# Side chain by side chain: a minibinder for uL24

The target is large ribosomal subunit protein uL24 from Xylella fastidiosa.

Target sequence: MASRIKKGDQVIVIAGKDKGKQGEIIRIDGHRVVVSNVNFVKRHTKPNPQRGISGGLIDREAPIHVSNIKILNPMTGKGDRVGFKILGDGCKLRIFRSTGEVIGA

Starting binder: SEIEKLYEEFKKEYTKKYLKIYKDYEKKGREEAFADMVDDKLEDVLMERFPNLSWKKNLKLSEKYAKKFMKEFKKLYKKLNQ

The predicted pose of the binder on its target:
């Protein structure tokens, strides 16, 4: 699962409270991902003046389970699955399963 | 066949792991996502074992055996949780 989805992929949330939202994967932590603008929670954050952090209750995207998302196929505008294609030189490319197009091209 | 042998190996390797996590998927109404995860893993192992299959043939086989796995897996799950 995680090896198919990469940091920077555009995804759509297909389940849970944020269903229908679209965003970019910021981080992958095993079976969980952090998606931009998805699953905001309030966190108590300690001040860090050296980094410009004043502290307090700050909205942050929290991890969601990978089962709640699908990759967004820009050609169809719909959630899709990642598949693989092997080129003649042995290179393995990620593709959108519905169209066969290379992801991130 | 070589594909059936691979499928039997897949069942031996993954069934116990999948039994541990299936209940959470079932409770959350995410059985389709679970089946997709199985299909994705089958695609991986098919591609590793048979690197010369076209991507279309690989996807057809992974889908076929994922459906077969899910039928057998659900029967086992129900039996173990009676």
């Amino acid at each position: 699962m995680a090896s198919r989805i990469k940091k920077g992929d555009q995804v759509i949330v297909i389940a849970g409270k944020d269903k229908g939202k679209q965003g970019e994967i910021i981080r992958i932590d095993g079976h969980r991902v952090v998606v931009s603008n998805v699953n905001f929670v309030k966190r108590h954050t300690k001040p860090n003046p050296q980094r410009g952090i004043s502290g307090g209750l700050i909205d942050r995207e929290a991890p969601i389970h990978v089962s709640n998302i699908k990759i967004l196929n820009p050609m169809t505008g719909k959630g899709d699955r990642v598949g693989f294609k092997i080129l003649g030189d042995g290179c393995k490319l990620r593709i959108f399963r519905s169209t066969g197009e290379v992801i991130g091209a | 066949s070589e594909i059936e042998k691979l499928y039997e190996e897949f069942k031996k390797e993954y069934t116990k792991k999948y039994l541990k996590i299936y209940k959470d998927y079932e409770k959350k109404g995410r059985e389709e996502a679970f089946a997709d995860m199985v299909d994705d893993k089958l695609e991986d192992v098919l591609m590793e074992r048979f690197p010369n299959l076209s991507w279309k043939k690989n996807l057809k086989l992974s889908e076929k055996y994922a459906k077969k796995f899910m039928k057998e897996f659900k029967k086992l799950y129900k039996k173990l949780n009676q």

All structures and effects on binding here are computed predictions, presumably reasonable guesses rather than measurements.

## Step 1

Problem: Were the binder to carry Arg30 to Val, Asp40 to Leu, Glu43 to Tyr and Leu59 to Phe, how would it fare?

Solution: Likely far worse than the start, which remains the current lead. No reliable complex emerges. Losing the salt bridges from Asp40 and Glu43 to target arginines is a plausible cause, though no replacement is isolated.

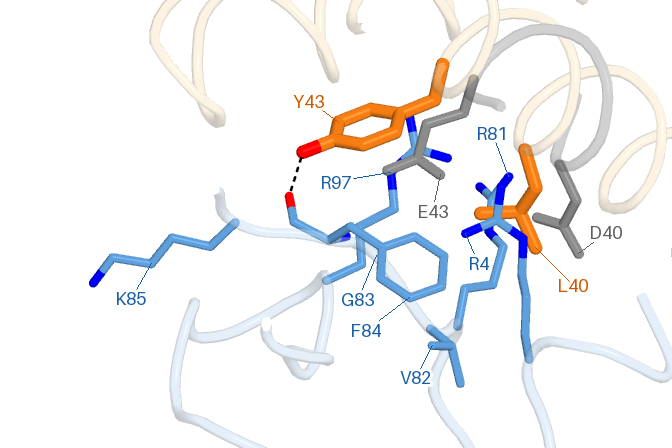
Asp40 to Leu and Glu43 to Tyr near target Arg4, Arg81 and Arg97, with old side chains gray, new ones orange and target residues blue. The close-ups each come from a single predicted structure, whose polar contacts are dashed; the text goes by what most predictions agree on, which may be fewer bonds.

## Step 2

Problem: Is binding worse or better with Met47 to Glu?

Solution: Predicted to be worse. Met47 rests against target Phe84, Ile86 and Lys92, while the glutamate version docks uncertainly. This largely greasy patch probably disfavors a charge.

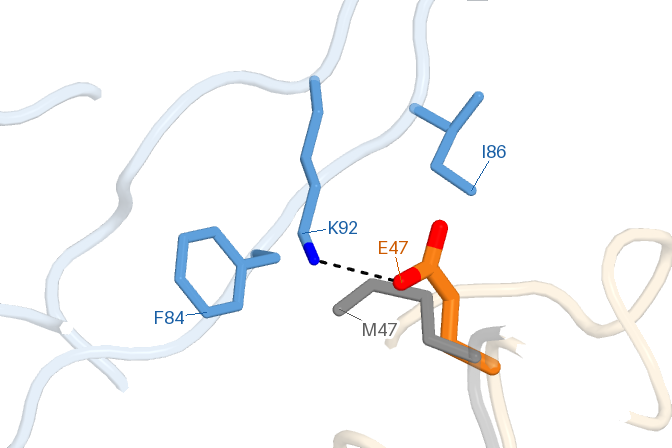
Met47 to Glu beside target Phe84, Ile86 and Lys92.

## Step 3

Problem: Is binding gained or reduced with Pro51 to Phe?

Solution: Neither; predicted binding is about the same, so proline stays. This loop residue only grazes target Ile86, and phenylalanine finds no lasting contact.

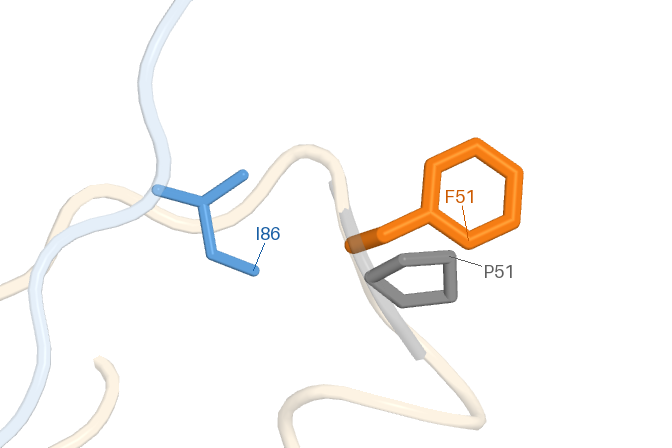
Pro51 to Phe near target Ile86.

## Step 4

Problem: Should Glu43 to Leu be avoided?

Solution: Yes, predicted binding drops sharply. From helix 2, Glu43 forms salt bridges with target Arg4 and Arg97 and hydrogen-bonds to the target's Phe84 backbone. Leucine's side chain can do neither, which probably explains why docking becomes uncertain.

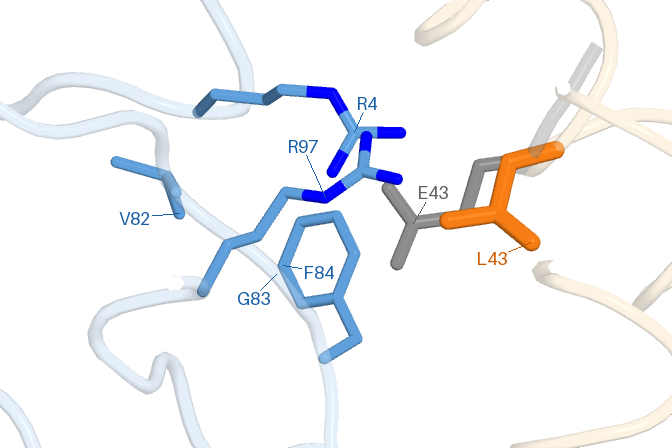
Glu43 to Leu near target Arg4, Phe84 and Arg97.

## Step 5

Problem: Will the target be bound less tightly after Asp39 to Glu, Asp40 to Asn, Glu43 to Gly and Met47 to Leu?

Solution: Yes, far less tightly in the prediction, with no dependable placement. The original acids pair with target arginines. Removing charge may hurt, and glycine may loosen helix 2, but these effects cannot be separated.

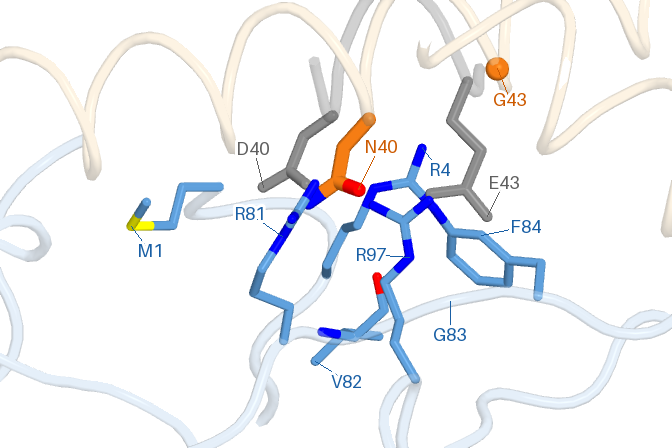
Asp40 to Asn and Glu43 to Gly near target Arg4, Arg81 and Arg97.

## Step 6

Problem: How would a binder carrying Arg30 to Tyr, Asp40 to Glu, Met47 to Lys and Trp55 to Phe fare?

Solution: Likely far worse than the current lead, and its placement is unclear. Possible culprits include putting lysine beside target Lys92 and shrinking Trp55, which lies against target Lys85, Ile95 and Gly100.

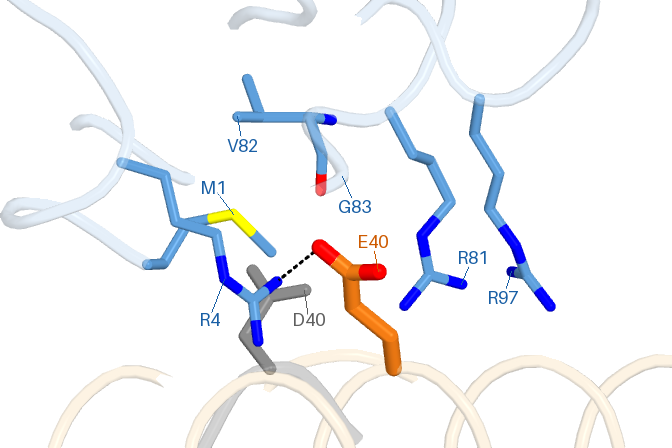
Asp40 to Glu near target Arg4, Arg81 and Arg97.

## Step 7

Problem: Is binding worse or better with Asn58 to Arg?

Solution: Predicted to be better, so Arg58 joins the current lead. Asn58, on helix 3, has no stable target contact. The longer arginine donates a hydrogen bond to the target's Phe84 backbone, apparently outweighing the lost packing between binder Met37 and target Met1.

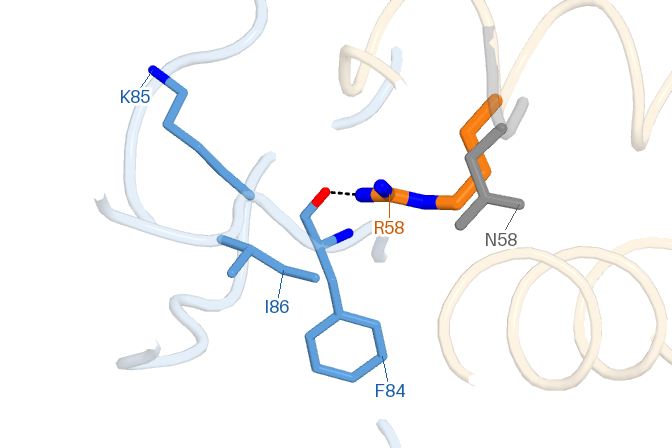
Asn58 to Arg beside target Phe84, Lys85 and Ile86.

## Step 8

Problem: Is binding gained or reduced with Asp39 to Tyr?

Solution: Greatly reduced, by prediction. Asp39 forms salt bridges with target Arg81 and Arg97, whereas tyrosine leaves the complex uncertain. A bulky, neutral ring probably cannot replace that charge pairing.

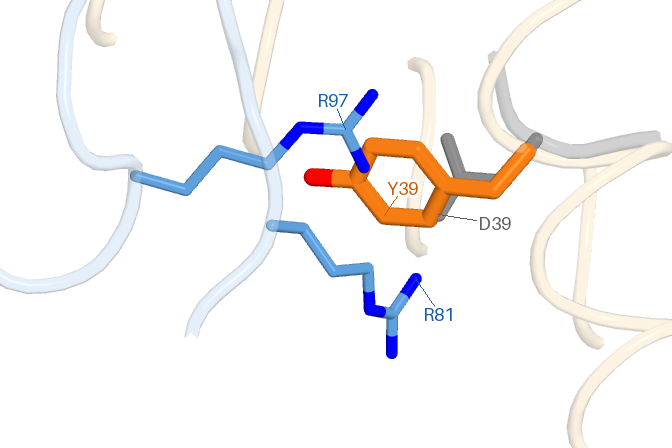
Asp39 to Tyr near target Arg81 and Arg97.

## Step 9

Problem: Should Ser62 to Lys be avoided?

Solution: Yes, modelled binding falls steeply. Ser62, on helix 3, only brushes target Arg97. Lysine brings a positive charge close to that arginine, probably repelling it, and binder Glu43 loses its hydrogen bond to target Phe84.

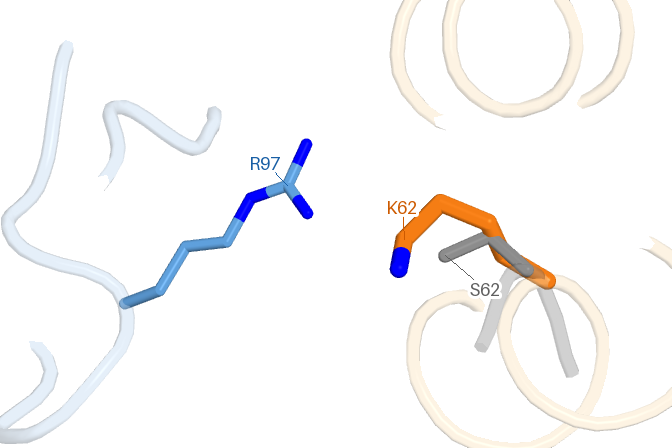
Ser62 to Lys beside target Arg97.

## Step 10

Problem: Will the target be bound less tightly after Arg58 to Phe?

Solution: Yes, much weaker binding is expected, and no convincing complex forms. The ring cannot donate arginine's hydrogen bond to target Phe84, and its bulk may also fit poorly.

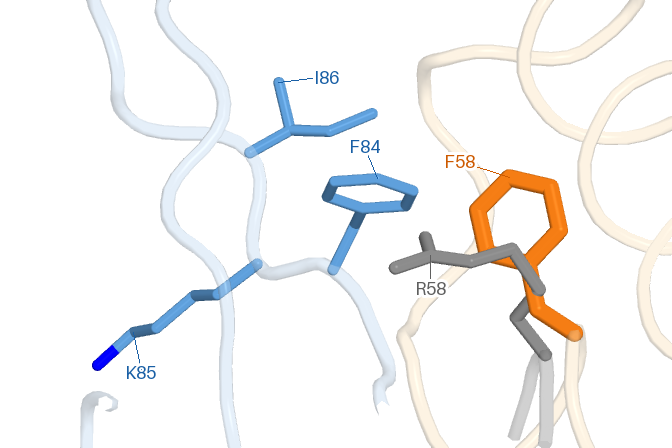
Arg58 to Phe beside target Phe84, Lys85 and Ile86.

## Step 11

Problem: Were the binder to carry Asp36 to Thr, how would it fare?

Solution: Likely worse than the current lead. Threonine still touches target Arg81, but aspartate's salt bridge and backbone hydrogen bond to it disappear. Packing alone seems a poor substitute.

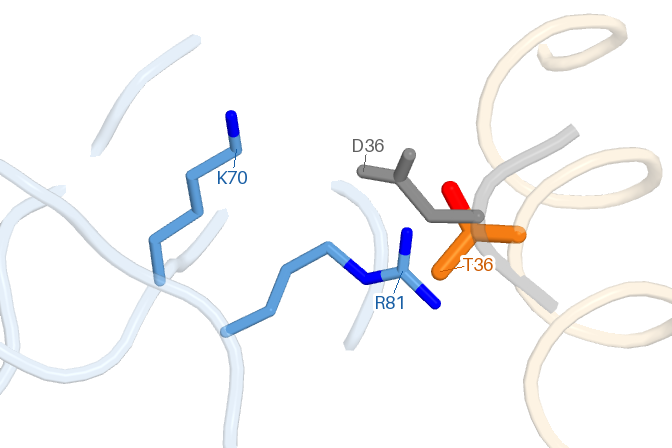
Asp36 to Thr near target Lys70 and Arg81.

## Step 12

Problem: Is binding worse or better with Arg58 to Met?

Solution: Worse, as modelled. Methionine is long and flexible, yet loses the hydrogen bond to target Phe84 and finds no consistent partner. This suggests arginine's polar tip matters beyond its reach.

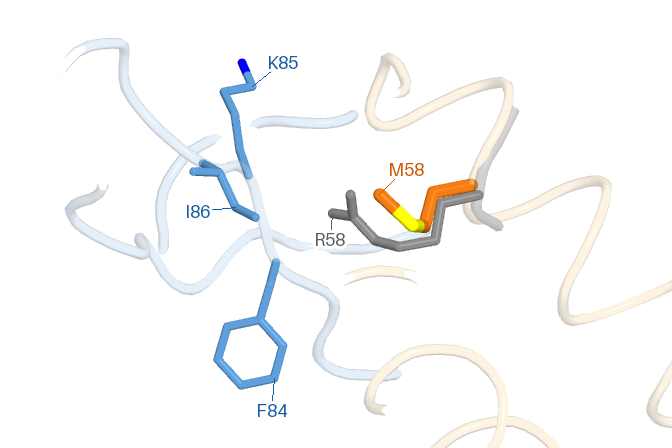
Arg58 to Met beside target Phe84, Lys85 and Ile86.

## Step 13

Problem: Is binding gained or reduced with Leu59 to Phe?

Solution: Gained, by prediction, and Phe59 enters the current lead. Leucine leans on target Arg97; phenylalanine also covers target Gly83 and Ile95, probably filling the space better. Its backbone and binder Ser62 now hydrogen-bond to Arg97, although binder Asp40 loses its salt bridge there. In step 1, the accompanying replacements presumably masked this benefit.

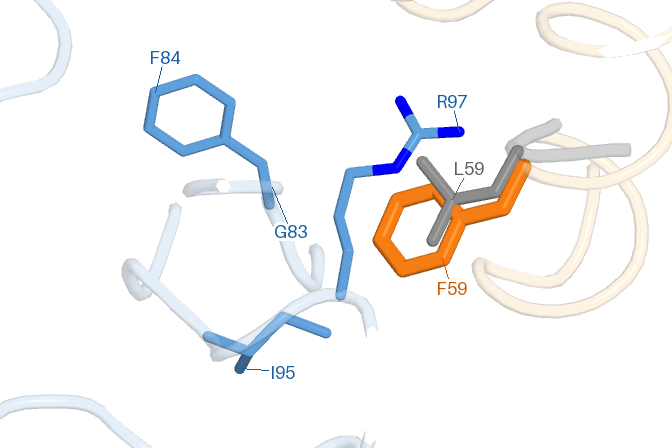
Leu59 to Phe near target Gly83, Ile95 and Arg97.

## Step 14

Problem: Should Arg30 to Lys be avoided?

Solution: Not necessarily; it is predicted to be roughly neutral. In the current lead, this loop arginine touches target Ala15 and hydrogen-bonds to target Asn68. Lysine hydrogen-bonds to target Ser67 and Asn68, seemingly an even trade. Arg30 stays.

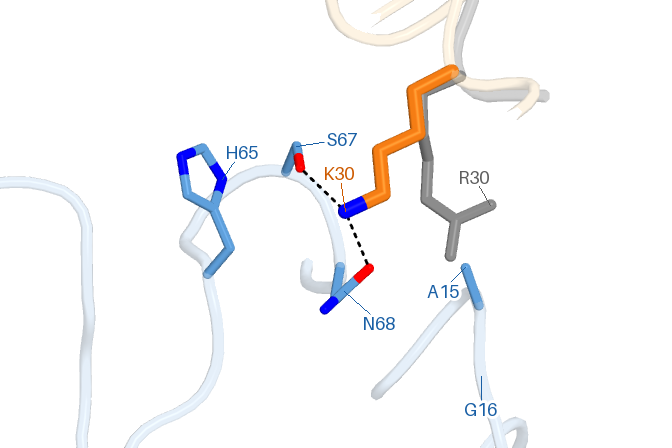
Arg30 to Lys near target Ala15, Ser67 and Asn68.

## Step 15

Problem: Will the target be bound less tightly after Glu43 to Ile?

Solution: Yes, far less tightly in the prediction, with docking again uncertain. Like leucine, isoleucine cannot pair with target Arg4 and Arg97, reinforcing the case for an acid here.

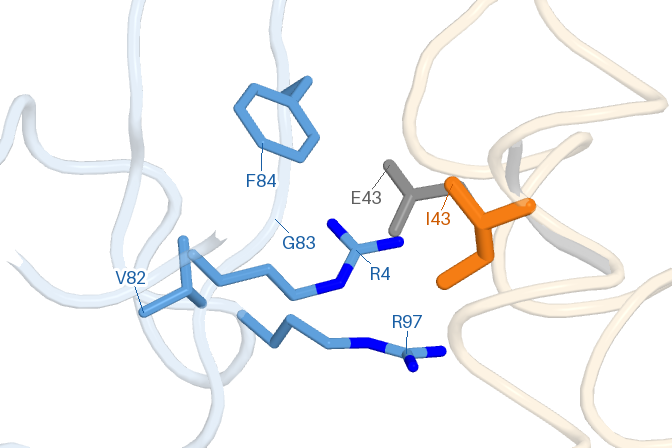
Glu43 to Ile near target Arg4, Phe84 and Arg97.

## Step 16

Problem: How would the binder fare with Tyr14 to Trp, Tyr18 to Phe, Lys28 to Arg and Met47 to Ile?

Solution: Likely better, and all four join the current lead. On helix 1, positions previously without stable contacts now engage: Trp14 and Phe18 meet target Met1, while Arg28 lies against target His65, despite the like charge of target Arg32 nearby. Ile47 keeps methionine's partners.

Elsewhere, binder Tyr25 gains packing with target His65 and Ser67, and binder Arg30 with Ser67, while binder Glu32 loses a salt bridge to target Lys70. Broader packing may explain the gain, but no single replacement can claim it.

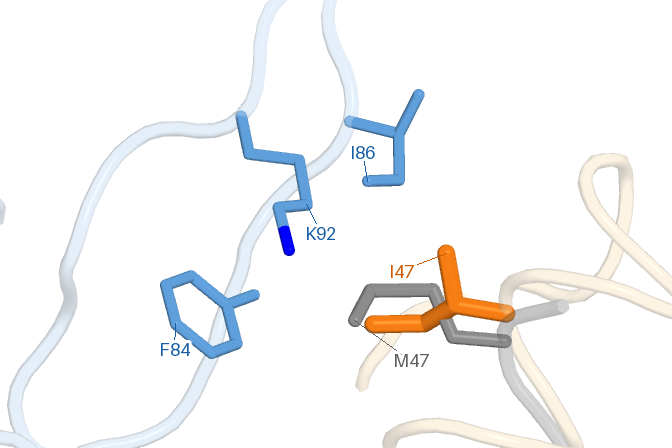
Met47 to Ile beside target Phe84, Ile86 and Lys92.

## Step 17

Problem: Is binding worse or better with Asp40 to Tyr?

Solution: Neither; computed binding is about level, so Asp40 stays. Tyrosine gives up salt bridges to target Arg4 and Arg81, but nestles against both, plus target Met1 and Arg97, and hydrogen-bonds to the target's Val82 backbone. Binder Glu32 and Glu63 gain salt bridges, while binder Trp14, Asp36 and Asp39 shed contacts. These changes appear to cancel.

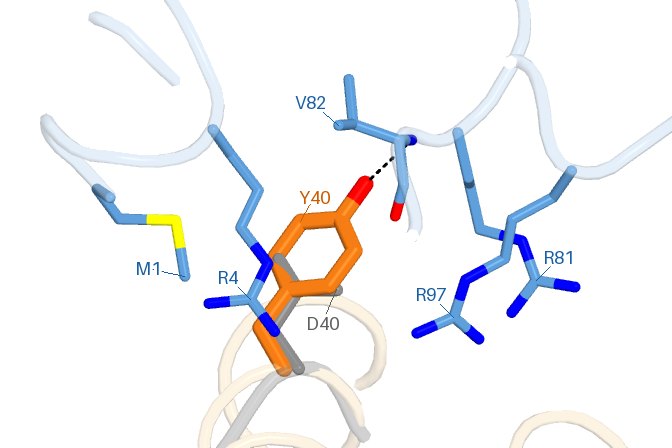
Asp40 to Tyr among target Met1, Arg4, Arg81, Val82 and Arg97.

## What this target wants

The best design comes from step 16 and is predicted to bind far better than the start. It carries Tyr14 to Trp, Tyr18 to Phe, Lys28 to Arg, Met47 to Ile, Asn58 to Arg and Leu59 to Phe.

Final binder: SEIEKLYEEFKKEWTKKFLKIYKDYEKRGREEAFADMVDDKLEDVLIERFPNLSWKKRFKLSEKYAKKFMKEFKKLYKKLNQ

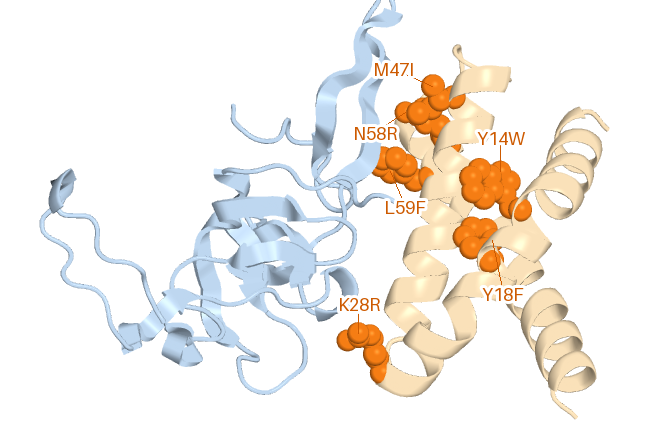
The final complex, with the target pale blue, the binder pale orange and side chains that differ from the start as orange spheres.

The predictions favor an acidic helix 2 facing target Arg4, Arg81 and Arg97, especially binder Asp39 and Glu43, supported by Asp36. Binder position 40 also accepts tyrosine, and loop positions 30 and 51 tolerate lysine and phenylalanine, respectively.

Along the target's strands, they favor hydrophobic methionine or isoleucine at binder position 47, a hydrogen-bonding arginine at 58 and phenylalanine at 59. Trp55 also packs there, though it is never changed alone. Trp14, Phe18 and Arg28 extend the interface, with support only as a group alongside Ile47.

They disfavor neutral replacements at binder positions 36, 39 and 43, charge at 47, nonpolar side chains at 58, and a positive charge at 62 beside target Arg97.